Interviewer: What are the two sequences?

Designer: The target is a MarR family winged helix-turn-helix transcriptional regulator from an uncultured Methanobrevibacter species.

Interviewer: So the target sequence is: MKRAYDDLNPTDLTYLINIFYHQNCSQRDLADLLFVSESNVAQIIKRLERNEYITRTPDERNKSRKIINLTVKGKNTVFMIIKNMYEWEAEFFKDYSSEDVGKFKRMLYEYSQKTINSS

And the starting nanobody, numbered sequentially along its chain, is: QVQLQESGGGLVQPGGSLRLSCAASGDFSDITGVGWYRQAPGHQRELVAVKFDPDTILYTESVKGRFTISRDNARKMVYLQMNSLKPEDTAVYYCNARMEVDKNDFFITDAYWGQGTQVTVSS

Where do they meet?

Designer: On a mostly helical face of the target. The binder's CDR2 covers target Phe20, Phe79, Ile82 and Tyr86, while CDR3 reaches from Ile17 and Tyr21 across to Lys105, Arg106 and Tyr109. Binder framework residues add contacts from target Lys83 to Glu91. All structures and binding effects here are computed, and none is measured. Each variant is compared with the reference, the best design so far.

Interviewer: What does T109W do in CDR3?

Designer: It is predicted to diminish binding sharply. Binder Thr109 hydrogen-bonds to target Lys105 through its backbone, and with tryptophan the complex can no longer be placed reliably. Tryptophan has the same backbone groups, so its bulk may be the trouble. The start remains the reference.

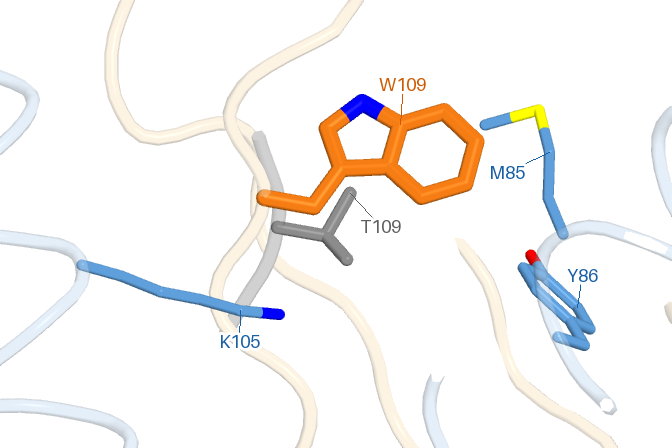
T109W beside target Met85, Tyr86 and Lys105, with the old side chain gray, the new one orange and target residues blue. Here and below, any dashes link polar atoms that lie close in one sampled model; some don't hold up in repeat predictions, and the text doesn't count them.

Interviewer: And L58S, in CDR2?

Designer: It is expected to hurt badly and is dropped. Binder Leu58 lies against target Phe20 and Phe79, whereas the serine variant has no dependable binding mode. A small polar side chain probably leaves those oily rings poorly covered.

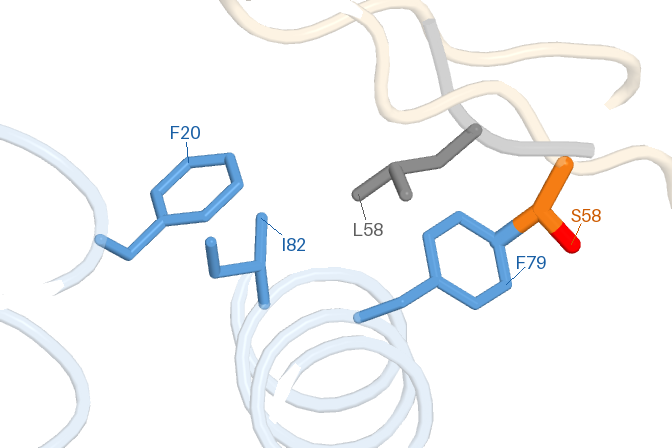
L58S with target Phe20, Phe79 and Ile82.

Interviewer: What about F52L+F106L?

Designer: Predicted affinity is essentially unchanged, so the reference stays. In CDR2, binder Phe52 contacts target Phe20, Ile82 and Tyr86, while leucine only grazes Tyr21 and Tyr86. In CDR3, leucine at 106 keeps target Tyr21 and Ile82 but gives up Ile17 and Met85. Binder Glu100 also loses its hydrogen bond to target Tyr21. Binder Leu58 picks up target Ile82, which may partly compensate.

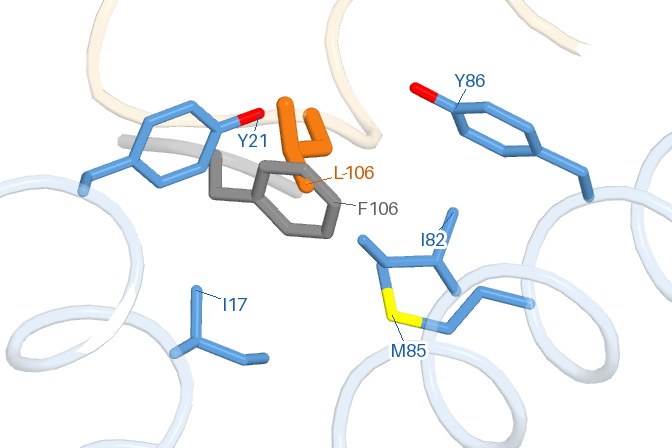
F106L with target Ile17, Tyr21, Ile82, Met85 and Tyr86.

Interviewer: How does D102I+Y112R fare?

Designer: It is computed to be strongly unfavorable and is set aside. Binder Asp102 rests against target Tyr109 and hydrogen-bonds to it, while binder Tyr112 has no persistent partner. The variant's placement is too uncertain to read new contacts from, and either CDR3 change could be responsible.

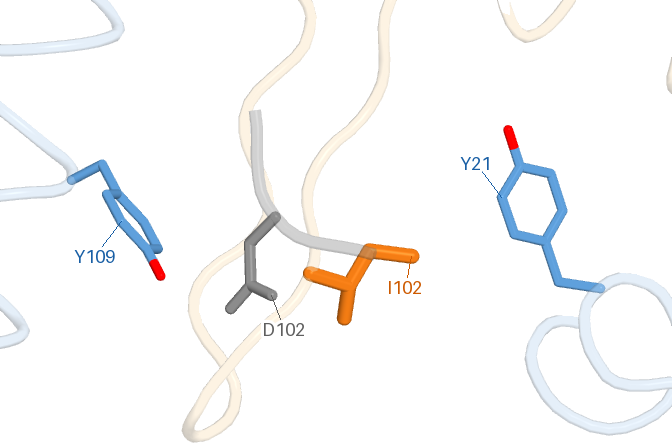
D102I laid onto the earlier design's pose, with target Tyr21 and Tyr109.

Interviewer: What happens with L58T+R98T?

Designer: Predicted affinity decreases steeply, and the start stays. Threonine offers less hydrophobic surface than binder Leu58 presents to target Phe20 and Phe79. In CDR3, it cannot reproduce the salt bridge from binder Arg98 to target Glu89, and the arginine also leans on target Tyr86. Both losses are plausible causes, but no trustworthy arrangement emerges.

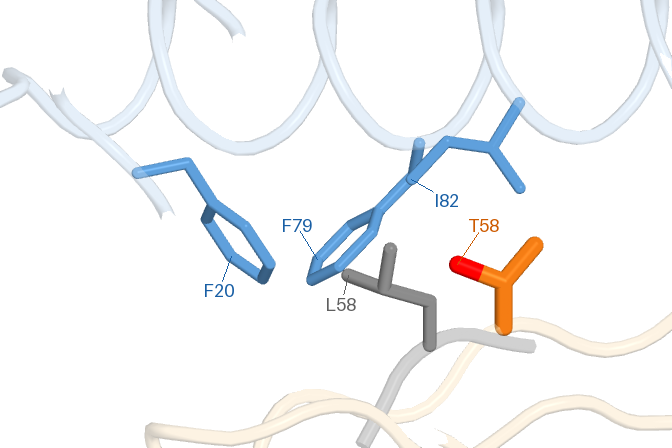
L58T with target Phe20, Phe79 and Ile82.

Interviewer: And R98K+F106R?

Designer: That pair is expected to hurt severely and is not kept. Lysine preserves the charge at binder position 98, though with less reach and no flat guanidinium group to lay against target Tyr86. Arginine puts a charge where binder Phe106 meets target Ile17, Tyr21, Ile82 and Met85, a largely nonpolar patch. With no credible geometry for the variant, these remain suspicions.

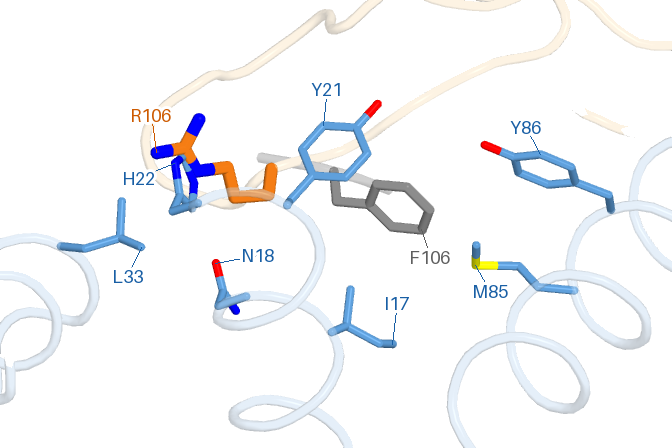
F106R laid onto the earlier design's pose, with target Ile17, Asn18, Tyr21, His22, Leu33, Met85 and Tyr86.

Interviewer: What does F52W+A111V give?

Designer: It is predicted to boost binding and becomes the reference. Binder Trp52 retains target Phe20, Ile82 and Tyr86, reaches Tyr21, and adds a hydrogen bond to Tyr86. Tryptophan suits such surroundings because it combines a broad ring with a hydrogen-bond donor. In CDR3, binder Ala111 only brushes target Ser98, whereas Val111 makes a backbone hydrogen bond to it. Binder Val101 loses target Tyr109. The gain belongs to the pair, since neither change appears alone.

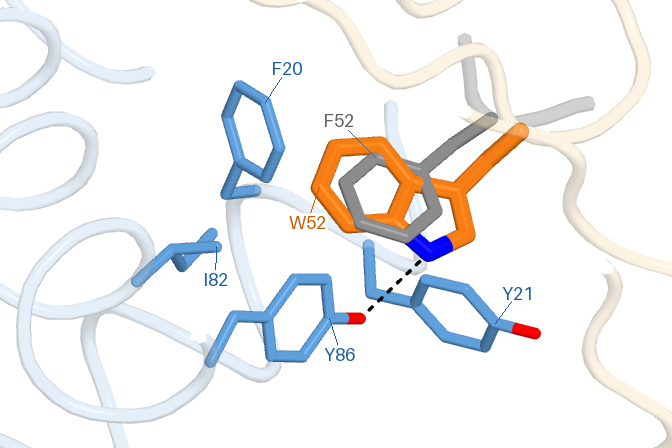
F52W with target Phe20, Tyr21, Ile82 and Tyr86.

Interviewer: What about N104T, in CDR3?

Designer: It is computed to be neutral, so asparagine stays. Binder Asn104 skims target Asn18 and Leu33, and threonine skims only Asn18. Exchanging small polar residues probably matters little where contact is so light.

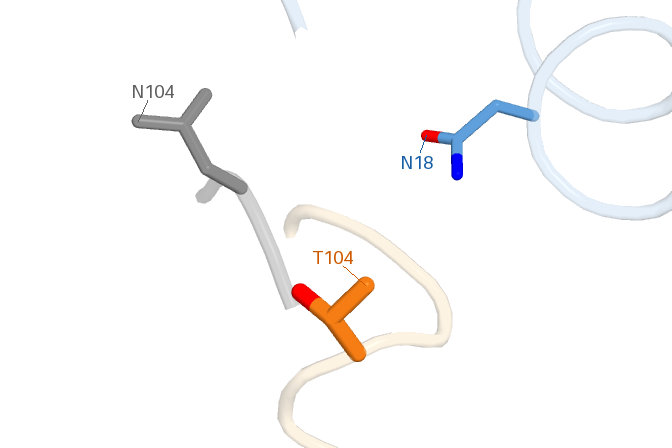
N104T with target Asn18, the old binder laid onto the new pose.

Interviewer: And F107P+D110Y, in the same loop?

Designer: Predicted affinity holds about level, and the reference is retained. Proline gives up the contact between binder Phe107 and target Met85. Tyrosine trades the salt bridge from binder Asp110 to target Arg106 for contact with target Gly102. Meanwhile, binder Phe106 gains target Tyr109 and binder Ile108 gains target Arg106, so the loop may compensate by settling differently.

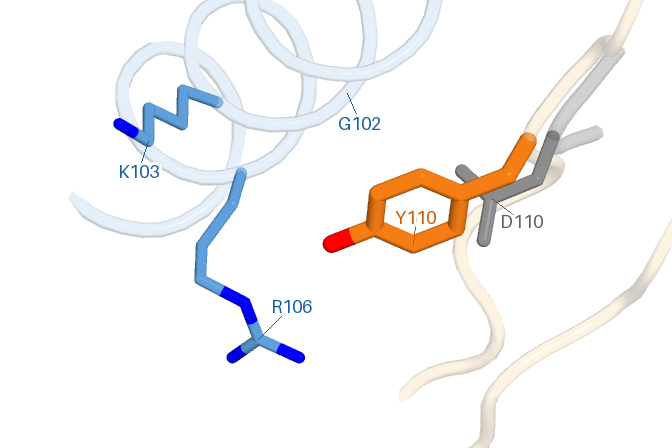
D110Y with target Gly102, Lys103 and Arg106.

Interviewer: How does E100P+F107R come out?

Designer: It is expected to make little difference and is not adopted. Binder Glu100 touches and hydrogen-bonds to target Tyr21, and binder Phe107 meets Met85, but neither replacement keeps a lasting contact. Binder Trp52 also loses target Ile82 and Tyr86. In exchange, binder Glu46 forms a salt bridge with target Lys83, and binder Leu47 and Val50 reach Phe79. The interface seems to redistribute its contacts without net benefit.

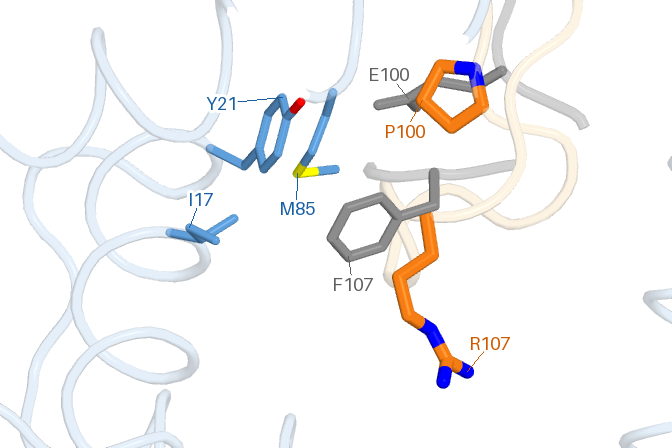
E100P+F107R with target Ile17, Tyr21 and Met85.

Interviewer: What does F106P do alone?

Designer: Binding is predicted to stay much the same, so phenylalanine remains. In this reference, binder Phe106 contacts target Ile17 and Tyr21, and proline keeps only Tyr21. Together with the leucine variant, that suggests a smaller nonpolar residue is enough here.

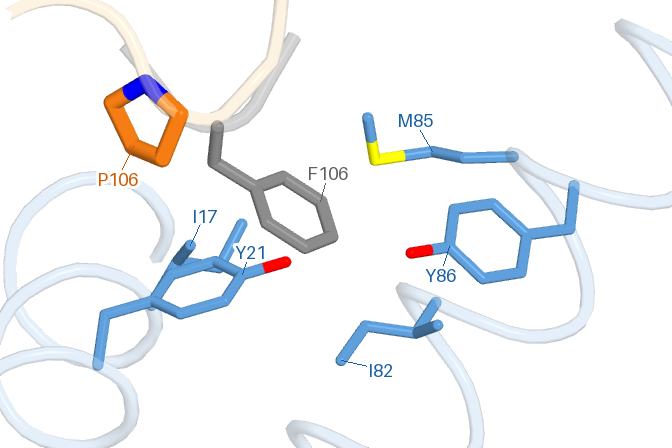
F106P with target Ile17, Tyr21, Ile82, Met85 and Tyr86.

Interviewer: And D102G?

Designer: Predicted affinity increases, and this becomes the reference. Binder Asp102 by now only grazes target Tyr109, as does glycine, so the benefit appears indirect. Binder Val101 regains target Tyr109, binder Asn104 meets target His22, and binder Ile108 meets target Leu108, although binder Val111 loses its hydrogen bond to target Ser98. Glycine's flexibility may let CDR3 seat its neighbors better. Branched isoleucine would offer no such freedom, though that earlier variant also carries Y112R.

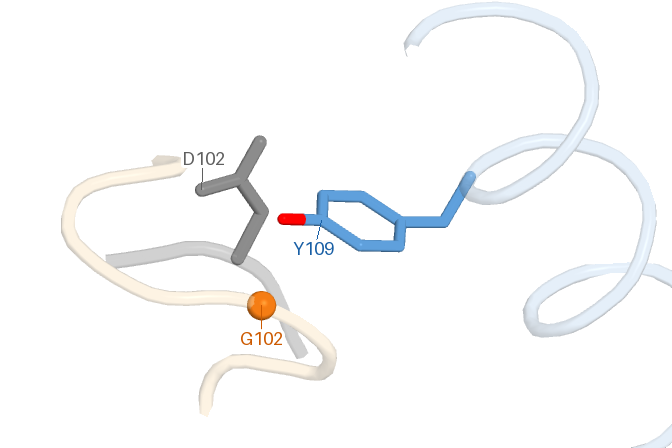
D102G with target Tyr109.

Interviewer: What about T56E+L58Y, in CDR2?

Designer: It is computed to be highly unfavorable and is discarded. Glutamate keeps binder position 56 against target Phe20. Tyrosine at 58 keeps target Phe79, swaps Ile82 for Lys83, and hydrogen-bonds to Glu87. Elsewhere, binder Tyr37 shifts from target Tyr86 to Ala90 and binder Glu100 loses target Tyr21, while binder Trp52 gains target Phe79 and binder Asp105 gains target Tyr109. The larger side chains may displace the binder, but the contacts do not explain so large a decline.

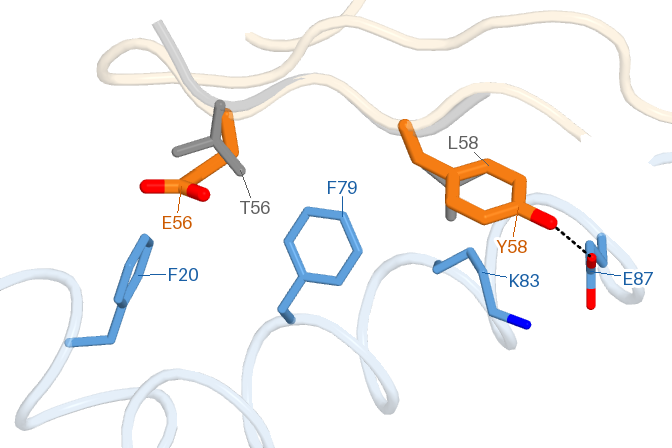
T56E+L58Y with target Phe20, Phe79, Lys83 and Glu87, the old binder laid onto the new pose.

Interviewer: What happens with T32H+P54N?

Designer: It is expected to help and takes over as the reference. In CDR1, binder Thr32 hardly reaches target Tyr21, whereas histidine lies against it and forms a hydrogen bond. In CDR2, binder Pro54 has no regular partner, but asparagine hydrogen-bonds to the backbone of target Phe20 and Tyr21 and contacts Gln23. Binder Asp53 also bonds to target Tyr21, and binder Asn104 meets Leu33. This polar network probably outweighs the contacts lost from binder Gln44, Leu47 and Leu58 to target Glu91, Tyr86 and Ile82, respectively. Neither change can take the credit alone.

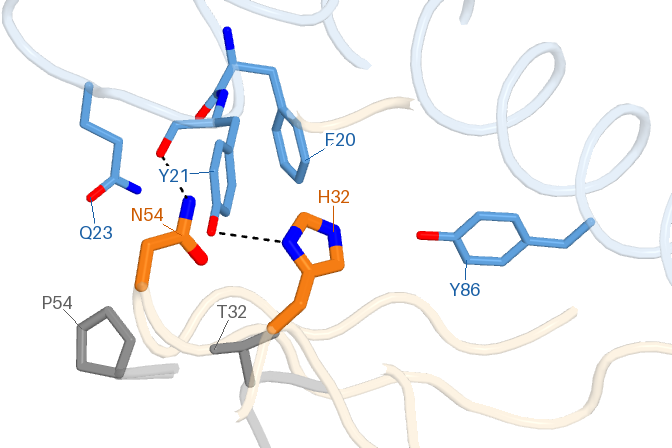
T32H+P54N with target Phe20, Tyr21, Gln23 and Tyr86.

Interviewer: And R98V+I108S?

Designer: It is predicted to diminish binding greatly, so the reference stands. Valine cannot replace the salt bridge from binder Arg98 to target Glu89, and it has less reach toward Tyr86. Serine removes the hydrophobic bulk that binder Ile108 sets against target Lys105, Leu108 and Tyr109. The resulting complex is too uncertain to interpret, and either loss could matter.

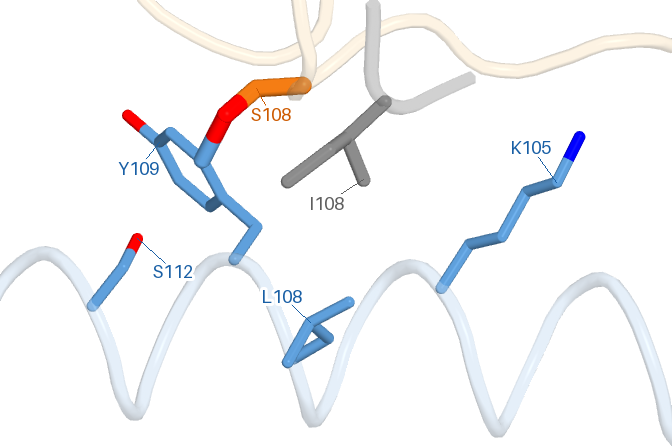
I108S with target Lys105, Leu108, Tyr109 and Ser112.

Interviewer: What does T56D do?

Designer: Predicted affinity is about the same, and threonine stays. Binder Thr56 contacts target Phe20 and Phe79 and hydrogen-bonds to Gln23. Aspartate keeps Phe20 and forms a salt bridge with target Lys75 instead, while binder Gln44 regains target Glu91. It looks like an even trade, and it suggests that negative charge alone does not explain the T56E+L58Y result.

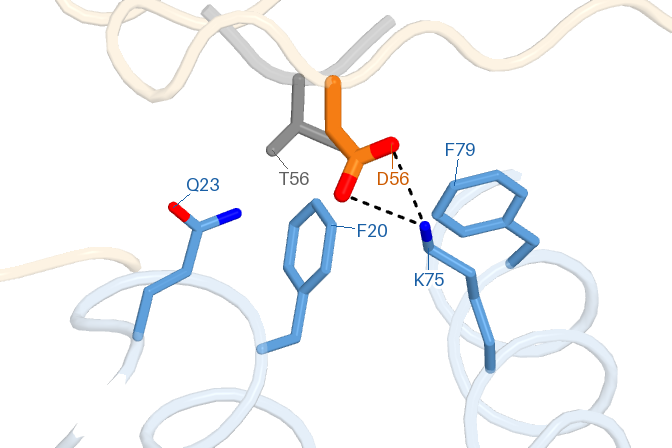
T56D with target Phe20, Gln23, Lys75 and Phe79.

Interviewer: Which design is best overall?

Designer: The one carrying T32H+F52W+P54N+D102G+A111V. Its predicted binding is far better than the start's, and its interface is modelled with confidence.

Its sequence is: QVQLQESGGGLVQPGGSLRLSCAASGDFSDIHGVGWYRQAPGHQRELVAVKWDNDTILYTESVKGRFTISRDNARKMVYLQMNSLKPEDTAVYYCNARMEVGKNDFFITDVYWGQGTQVTVSS

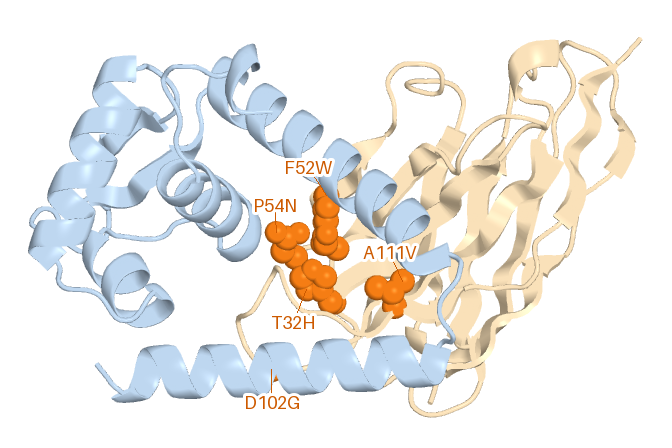
The whole final complex, with the target pale blue, the binder pale orange and side chains that differ from the start as orange spheres.

Interviewer: What does this target want from a binder?

Designer: The predictions favor hydrophobic cover for target Phe20, Phe79, Ile82 and Tyr86, supplied by tryptophan at binder position 52 and leucine at 58. Beside that, they favor hydrogen-bonding side chains around target Tyr21, as binder His32, Asp53 and Asn54 provide. In CDR3, they favor flexible glycine at 102 and keeping Arg98 against target Glu89 and Tyr86, with Ile108 against target Leu108 and Tyr109. Support for Trp52, His32, Asn54, Arg98 and Ile108 comes from paired changes, as does that for Val111.

Binder positions 56, 100, 104, 107 and 110 appear more forgiving, and 106 accepts smaller nonpolar residues. The clearest things to avoid are a small polar residue at binder position 58 and a bulky ring at 109. More tentatively, the predictions argue against replacing binder Arg98, putting a charge at 106, or making 108 small and polar.